# Nanobody design against a Marinobacter DUF1566 domain-containing protein

Target sequence: MQKRFSALVMASAFTVLSASNVYAAPECKGESLTPDSQFTLMEDQVLDKKTELVWKRCAEGMSWNDGACAGEAAQLTYEEAIARYDEDGSGWRLPDSDELMGLRAGRAYASGCIHPALNTTAFPGEEQVGGYWSSTPSYMSGAATSVDFRNGAPSDGTQRSKPLRIRLVKNQ

Starting nanobody (numbered sequentially, not by an antibody scheme): EVQLVESGGGLVQAGGSLGLSCSASGLTFSKNQMGWYRQAPGKQREFVARIFRLGFTEYADTVKGRFTISRDNAKNTVYLQMNSLKPEDTAVYYCSSHTSRGTYYWGQGTLVTVSS

Backbone model:
Amino acid sequence: MQKRFSALVMASAFTVLSASNVYAAPECKGESLTPDSQFTLMEDQVLDKKTELVWKRCAEGMSWNDGACAGEAAQLTYEEAIARYDEDGSGWRLPDSDELMGLRAGRAYASGCIHPALNTTAFPGEEQVGGYWSSTPSYMSGAATSVDFRNGAPSDGTQRSKPLRIRLVKNQ
Amino acid sequence: EVQLVESGGGLVQAGGSLGLSCSASGLTFSKNQMGWYRQAPGKQREFVARIFRLGFTEYADTVKGRFTISRDNAKNTVYLQMNSLKPEDTAVYYCSSHTSRGTYYWGQGTLVTVSS
Repeated sequence: MQKRFSALVMASAFTVLSASNVYAAPECKGESLTPDSQFTLMEDQVLDKKTELVWKRCAEGMSWNDGACAGEAAQLTYEEAIARYDEDGSGWRLPDSDELMGLRAGRAYASGCIHPALNTTAFPGEEQVGGYWSSTPSYMSGAATSVDFRNGAPSDGTQRSKPLRIRLVKNQ
Repeated sequence: EVQLVESGGGLVQAGGSLGLSCSASGLTFSKNQMGWYRQAPGKQREFVARIFRLGFTEYADTVKGRFTISRDNAKNTVYLQMNSLKPEDTAVYYCSSHTSRGTYYWGQGTLVTVSS
């Protein structure tokens, strides 16, 4: 009845005694939410043709070097990020939560399949995988909205003091 | 003035289904993130579901697979279809709205009671 599961970055395994699924988390079937065809690569920048936004391909603190992002991503508190990058779109700025969610390539499901949460052609490098601040406030005191590209999950409960990565965006 | 008006709450037996709706006025609906939150007696308000202005959806783990959020921008309405209801889903359900930099707006809430 249930479609399993199935396509893998790593080998599937079955454990004999578990009544639960024993498979390694399979790769999700179907297209990425943000396929390569959505993006026009422009050296250190990328145009998202669906939203008409231009993104830095490297997280802040990293440097574009001949097709790759080198170095470590800076991690800032929410207030540091807002103070440094929160603009009205006249130049590079902190994305709002909807804009940041527009980059999500996939999200873990209850069925146990995993997409890469960020398109790796447009945004190369394992060092970019992590939590990112948006400019969007939260109704929860002391919190703001973030998106975690390890699993594609947004959160409106992330404490403002938590250091997270920054990805800058601008209007085309 | 922004107004959010929930409807569709009521009493339902466990295993049943219920559809909530929230009509919005006084805002540009298509530019707003819409959501559903709930608050059981003596508990904090908790996230249930949201739909981003770009159409992405997110669900609390406790409702994933059972609840579906949707929106109709032509009718300025957001919906929450709740299936396979459990007594633990008993709460006042609140509609929410905000822009990317705006204040959160809340409806008055609609009571959902799931009986054993």

All structures and binding outcomes here are computed predictions, not laboratory measurements.

## Round 1: Q33N and F52K

The binder's Gln33, in CDR1, grazes target Ser97 and Asp98. Its Phe52, in CDR2, rests against target Ser97, Asp98, Met101 and Pro154. The predicted verdict is a severely impaired binder, and the starting design stays.

The variant has no reliable placement on the target. A charged, flexible lysine probably cannot replace a ring against methionine and proline, though shortening residue 33 may also contribute.

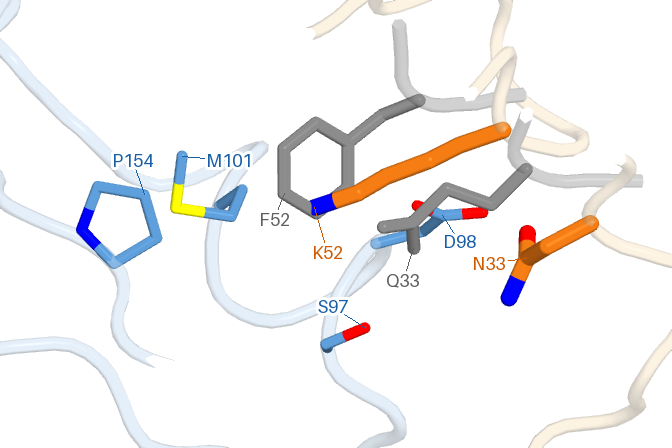
F52K and Q33N beside target Ser97, Asp98, Met101 and Pro154, with old side chains gray, new ones orange and target residues blue. The close-ups each come from a single predicted structure, whose polar contacts are dashed; only those that persist from model to model count as bonds in the text.

## Round 2: K31E and F52Y

The binder's Lys31, in CDR1, has no lasting contact with the target, while Phe52 covers the patch around target Met101. Under these substitutions, predicted binding is far better, and both carry forward.

Tyr52 lies against target Asp98 and Met101, and Glu31 stays unengaged. Tyrosine plausibly suits this partly polar surface by keeping the ring and adding a hydroxyl. However, the contacts do not explain so large a gain, and the charge reversal could matter too.

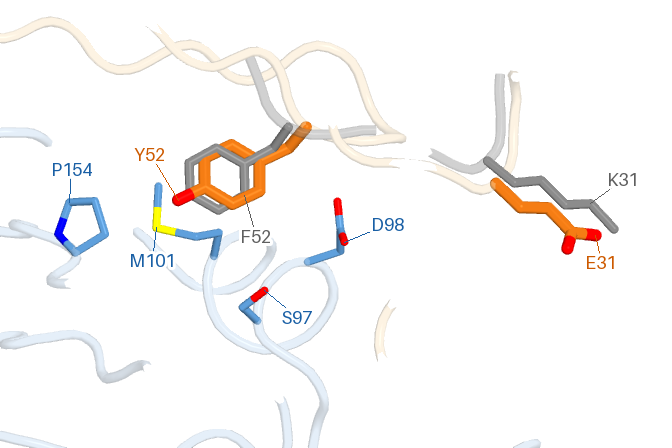
F52Y and K31E with target Ser97, Asp98, Met101 and Pro154.

## Round 3: H98F and T99S

In the binder's CDR3, His98 brushes target Thr136 and Thr99 has no stable partner. The pair is predicted to make the nanobody bind far worse and is dropped.

Phe98 contacts target Thr136 and Pro137, and Ser99 remains free, but the binder's Ser100 loses its backbone hydrogen bond to Thr136. One or both substitutions may unsettle the loop.

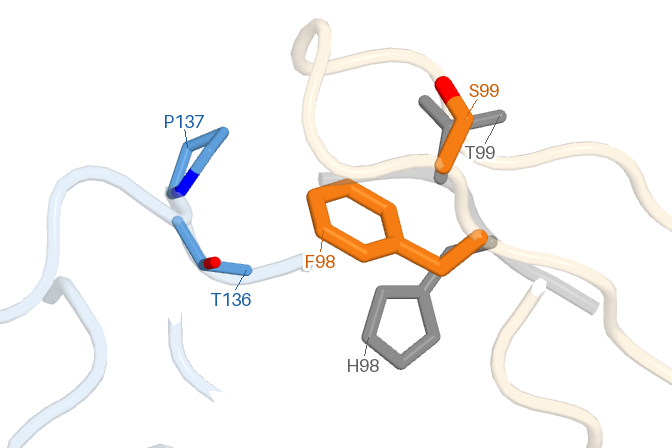
H98F and T99S with target Thr136 and Pro137.

## Round 4: R50K and R53V

Both binder arginines sit in CDR2. Arg50 forms a salt bridge with target Asp156. Arg53 bridges to target Asp96 and Asp98, also holding Asp98 through close contact and a backbone hydrogen bond. Judged against the best design so far, the variant's predicted hold is far looser, so neither substitution is kept.

No dependable pose emerges. Valine cannot pair with the aspartates, and lysine keeps the charge but lacks arginine's broad hydrogen-bonding group. Either could be responsible.

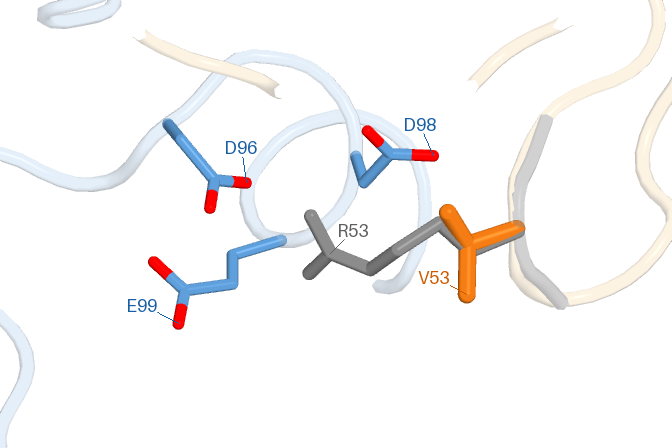
R53V, laid onto the earlier design's pose, with target Asp96, Asp98 and Glu99.

## Round 5: G102L and Y104S

In the binder's CDR3, Gly102 lightly touches target Pro137, and Tyr104 leans on target Ser138 and Tyr139. The variant is expected to lose much of its affinity and is set aside.

Its position on the target is uncertain. Serine removes the ring that meets Tyr139, while leucine may crowd or stiffen a loop that relies on glycine.

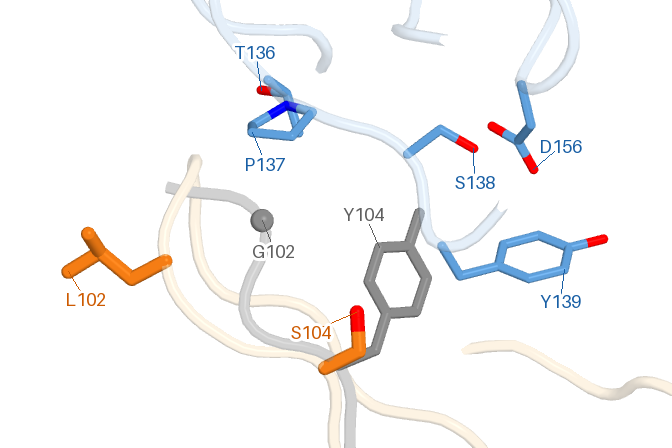
Y104S and G102L, laid onto the earlier design's pose, with target Thr136, Pro137, Ser138, Tyr139 and Asp156.

## Round 6: Q33G and F56N

The binder's Gln33 now hydrogen-bonds to target Ser97 and Asp98, and Phe56, in CDR2, sits against target Met101 and Gly102. With both substitutions in place, the binder is predicted to fall far short of the best design so far, which stands.

Gly33 loses hold of the target, while Asn56 touches Met101 and hydrogen-bonds to target Arg104. Elsewhere, binder Arg53 gains a salt bridge to target Glu99, but binder Tyr37, Glu58 and Ser100 lose polar links. Removing the glutamine's hydrogen bonds is a plausible cost, though it is not isolated.

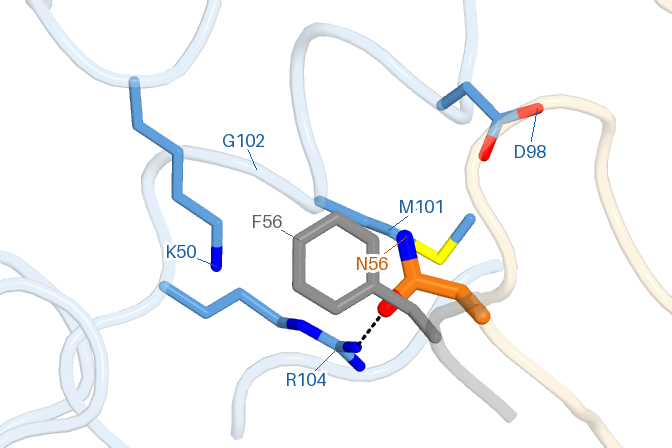
F56N with target Lys50, Asp98, Met101, Gly102 and Arg104.

## Round 7: R50S and H98S

The binder's Arg50 pairs with target Asp156, and His98 just reaches target Thr136. The computed verdict is a greatly weakened binder, and the pair is discarded.

Neither serine keeps a contact, and binder Gln33 loses its hydrogen bond to target Ser97. The missing salt bridge is the likeliest cause, since serine has neither the length nor the charge for it.

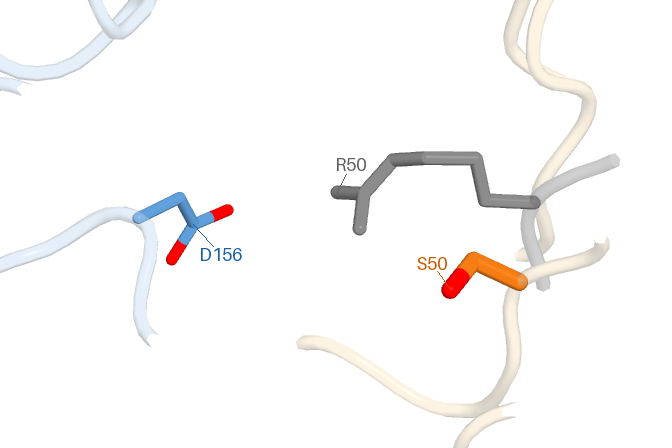
R50S with target Asp156.

## Round 8: R53E and G102D

The binder's Arg53 engages target Asp96 and Asp98, while Gly102 skims target Pro137. Under these substitutions, modelled binding is far worse, and neither is retained.

The complex cannot be placed reliably. Glutamate would put negative charge into an acidic cluster, probably turning attraction into repulsion. Losing the loop's glycine may add to the damage.

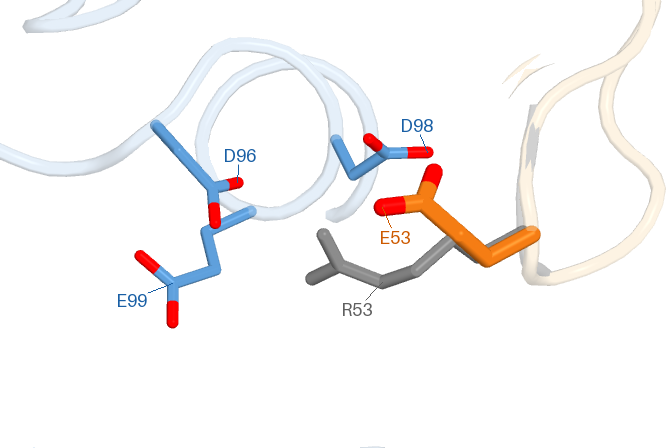
R53E, laid onto the earlier design's pose, with target Asp96, Asp98 and Glu99.

## Round 9: T57A and Y104D

The binder's Thr57, in CDR2, grazes target Arg104, and its Tyr104 rests on target Ser138 and Tyr139. The substitutions are predicted to make it bind far worse, so the best design so far is unchanged.

Ala57 keeps the light touch, but Asp104 has no lasting contact, and the binder's framework Trp106 also leaves Tyr139. As in round 5, the result suggests that a small polar side chain cannot stand in for this ring.

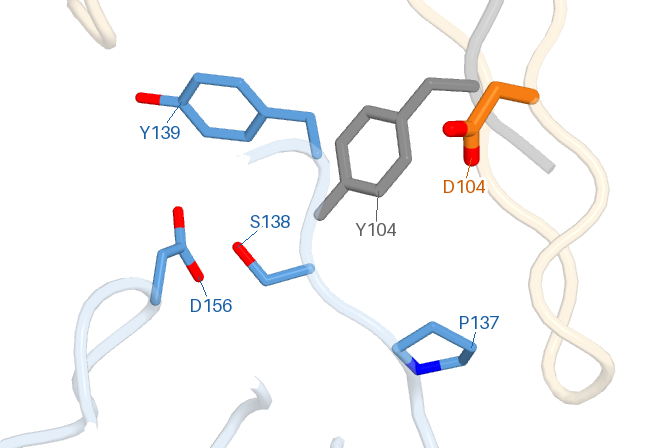
Y104D with target Pro137, Ser138, Tyr139 and Asp156.

## Round 10: F56N and E58Y

In the binder's CDR2, Phe56 covers target Met101 and Gly102. Glu58 forms salt bridges with target Arg104 and Arg107 and touches Pro154. Compared with the best design so far, the predicted hold is firmer, and both substitutions are adopted.

Asn56 hydrogen-bonds to the Met101 backbone, while Tyr58 spreads over target Met101, Ala153 and Pro154. Binder Arg53 also gains a salt bridge to target Glu99. Covering this nonpolar patch may be worth more than the lost, probably solvent-exposed salt bridges. F56N's presence here points toward Q33G as the trouble in round 6, unless Asn56 depends on Tyr58.

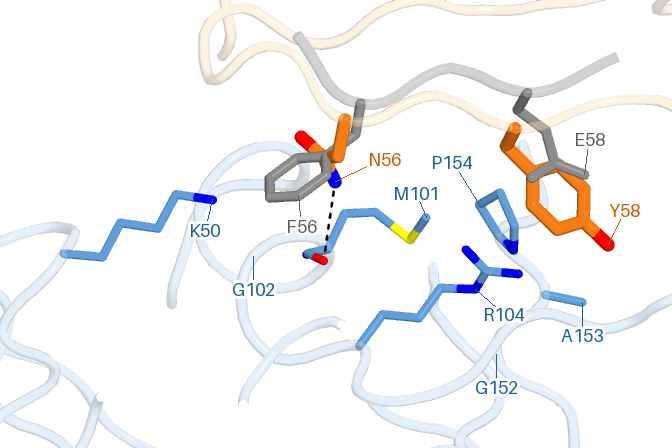
E58Y and F56N with target Lys50, Met101, Gly102, Arg104, Gly152, Ala153 and Pro154.

## Round 11: Y58I and R101S

The binder's Tyr58 covers target Met101, Ala153 and Pro154, and its CDR3 Arg101 hydrogen-bonds to target Ser135. The variant is expected to lose affinity and is not kept.

Ile58 reaches only Pro154, and Ser101 merely brushes target Pro137. The pose shifts, and binder Tyr37 leaves target Tyr139 and Asp156. Isoleucine seems too compact to span the patch, although the lost arginine bond may also count.

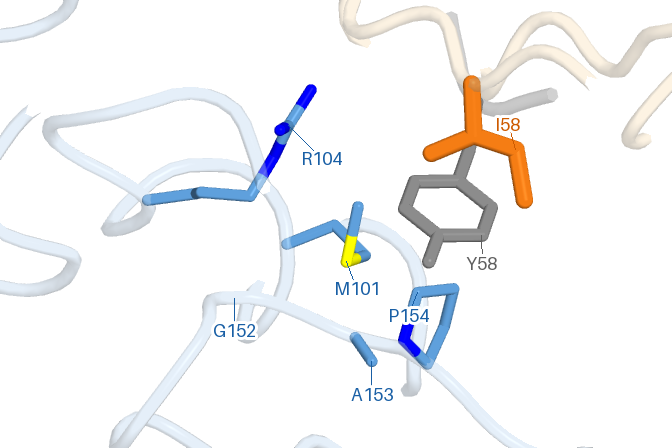
Y58I with target Met101, Arg104, Gly152, Ala153 and Pro154.

## Round 12: Y52F and L54M

In the binder's CDR2, Tyr52 contacts target Ser97, Asp98 and Met101, while Leu54 grazes target Thr51 and Asp98. With these substitutions, the binder is predicted to underperform the best design so far, and both are dropped.

Phe52 meets Asp98, Met101 and Pro154, and Met54 settles against Thr51, Asp98 and Glu99 of the target. The contacts do not explain the decline, but it fits round 2's suggestion that the hydroxyl helps.

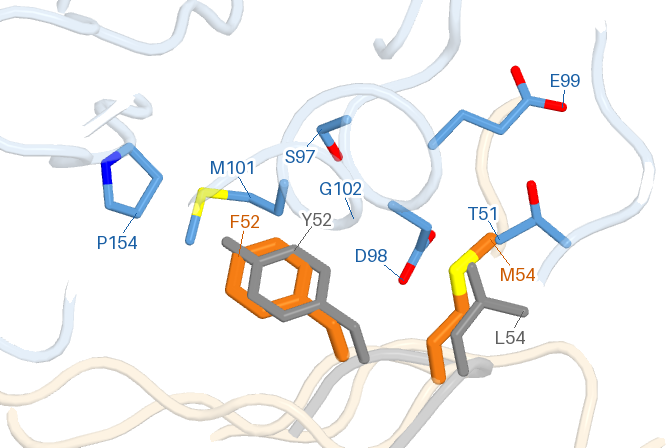
Y52F and L54M with target Thr51, Ser97, Asp98, Glu99, Met101, Gly102 and Pro154.

## Round 13: H98F and Y104F

The binder's His98 makes slight contact with target Thr136, and Tyr104 lies on target Ser138 and Tyr139. The predicted verdict is an improved binder, and both substitutions carry forward.

In a shifted pose, Phe98 nestles against target Thr136, Tyr139 and Thr145, while Phe104 stays on Tyr139. Binder Tyr37 loses its contacts, and Asn56 its hydrogen bond. Two nonpolar rings around Tyr139 plausibly outweigh those losses. H98F fared very differently in round 3, so either T99S caused that result or Phe98 needs the surroundings it has here.

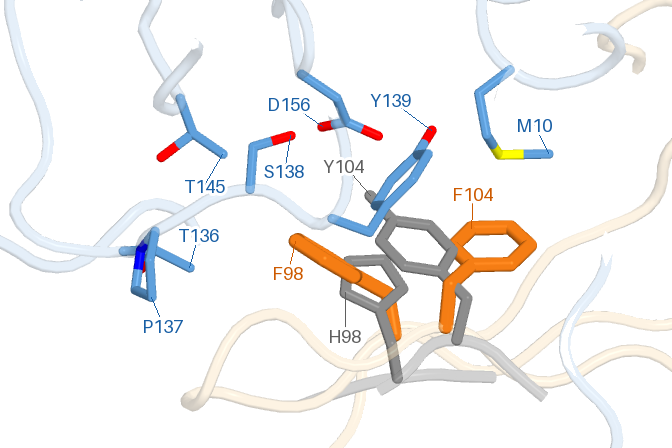
Y104F and H98F, with the old binder laid onto the new pose, beside target Met10, Thr136, Pro137, Ser138, Tyr139, Thr145 and Asp156.

## Round 14: G26S and N56Q

The binder's Gly26, in CDR1, has no target partner, and Asn56 now only brushes target Met101 and Gly102. Under these substitutions, predicted binding is essentially unaffected, and the best design so far stays.

Ser26 remains unengaged, while the longer Gln56 lies closer against Met101 and Gly102 as the pose shifts. Position 56 appears tolerant, with closer contact bringing no evident benefit.

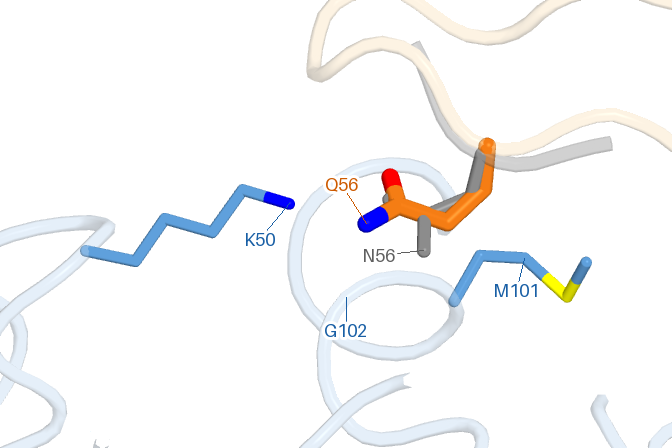
N56Q with target Lys50, Met101 and Gly102.

## Round 15: Y52F and Y105D

The binder's Tyr52 rests on target Asp98, Met101 and Pro154, while Tyr105, in CDR3, has no persistent contact. The pair is predicted to make it bind worse and is not adopted.

Phe52 touches the same residues and Asp105 stays free, but the pose moves and binder Tyr58 leaves target Arg104. The contacts offer no clear cause. This repeated decline with Y52F supports tyrosine, although neither round tests it alone.

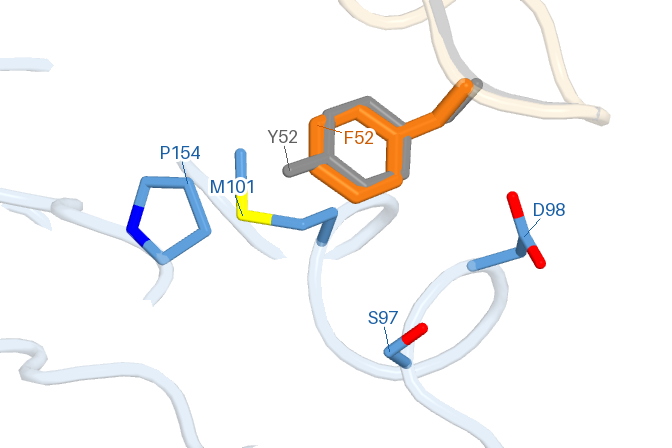
Y52F with target Ser97, Asp98, Met101 and Pro154.

## The final design

The best design overall comes from round 13 and carries K31E, F52Y, F56N, E58Y, H98F and Y104F. It has a confidently modelled interface and is predicted to bind far better than the start.

Final sequence: EVQLVESGGGLVQAGGSLGLSCSASGLTFSENQMGWYRQAPGKQREFVARIYRLGNTYYADTVKGRFTISRDNAKNTVYLQMNSLKPEDTAVYYCSSFTSRGTFYWGQGTLVTVSS

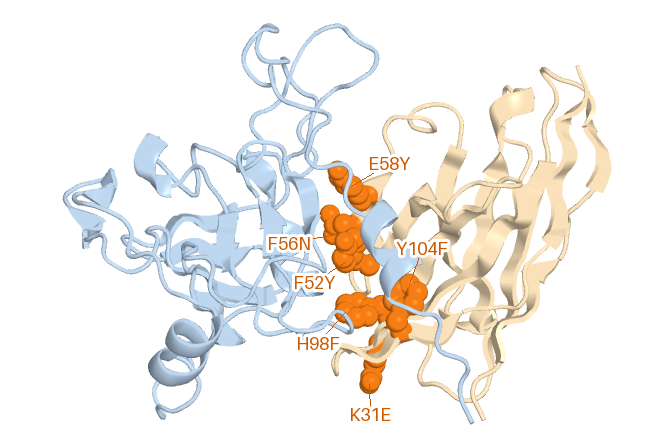
The final complex, with the target pale blue, the binder pale orange and side chains that differ from the start as orange spheres.

## What this target wants

The predictions favor positive and polar side chains facing the target's aspartates: binder Arg53 at Asp96 and Asp98, Arg50 at Asp156, and Gln33 hydrogen-bonding to Ser97 and Asp98.

They also favor rings on two patches. Binder Tyr52 and Tyr58 cover the surface around target Met101, Ala153 and Pro154, while binder Phe98 and Phe104 gather around target Tyr139. Binder Gly102, whose backbone hydrogen-bonds to that of Tyr139 in the final model, appears worth keeping. Position 56 is more forgiving.

The predictions argue against replacing either CDR2 arginine, shortening Gln33, adding a side chain at 102, or giving up the rings at binder positions 52, 58 and 104. Because every substitution came in a pair, each single-position preference remains an inference.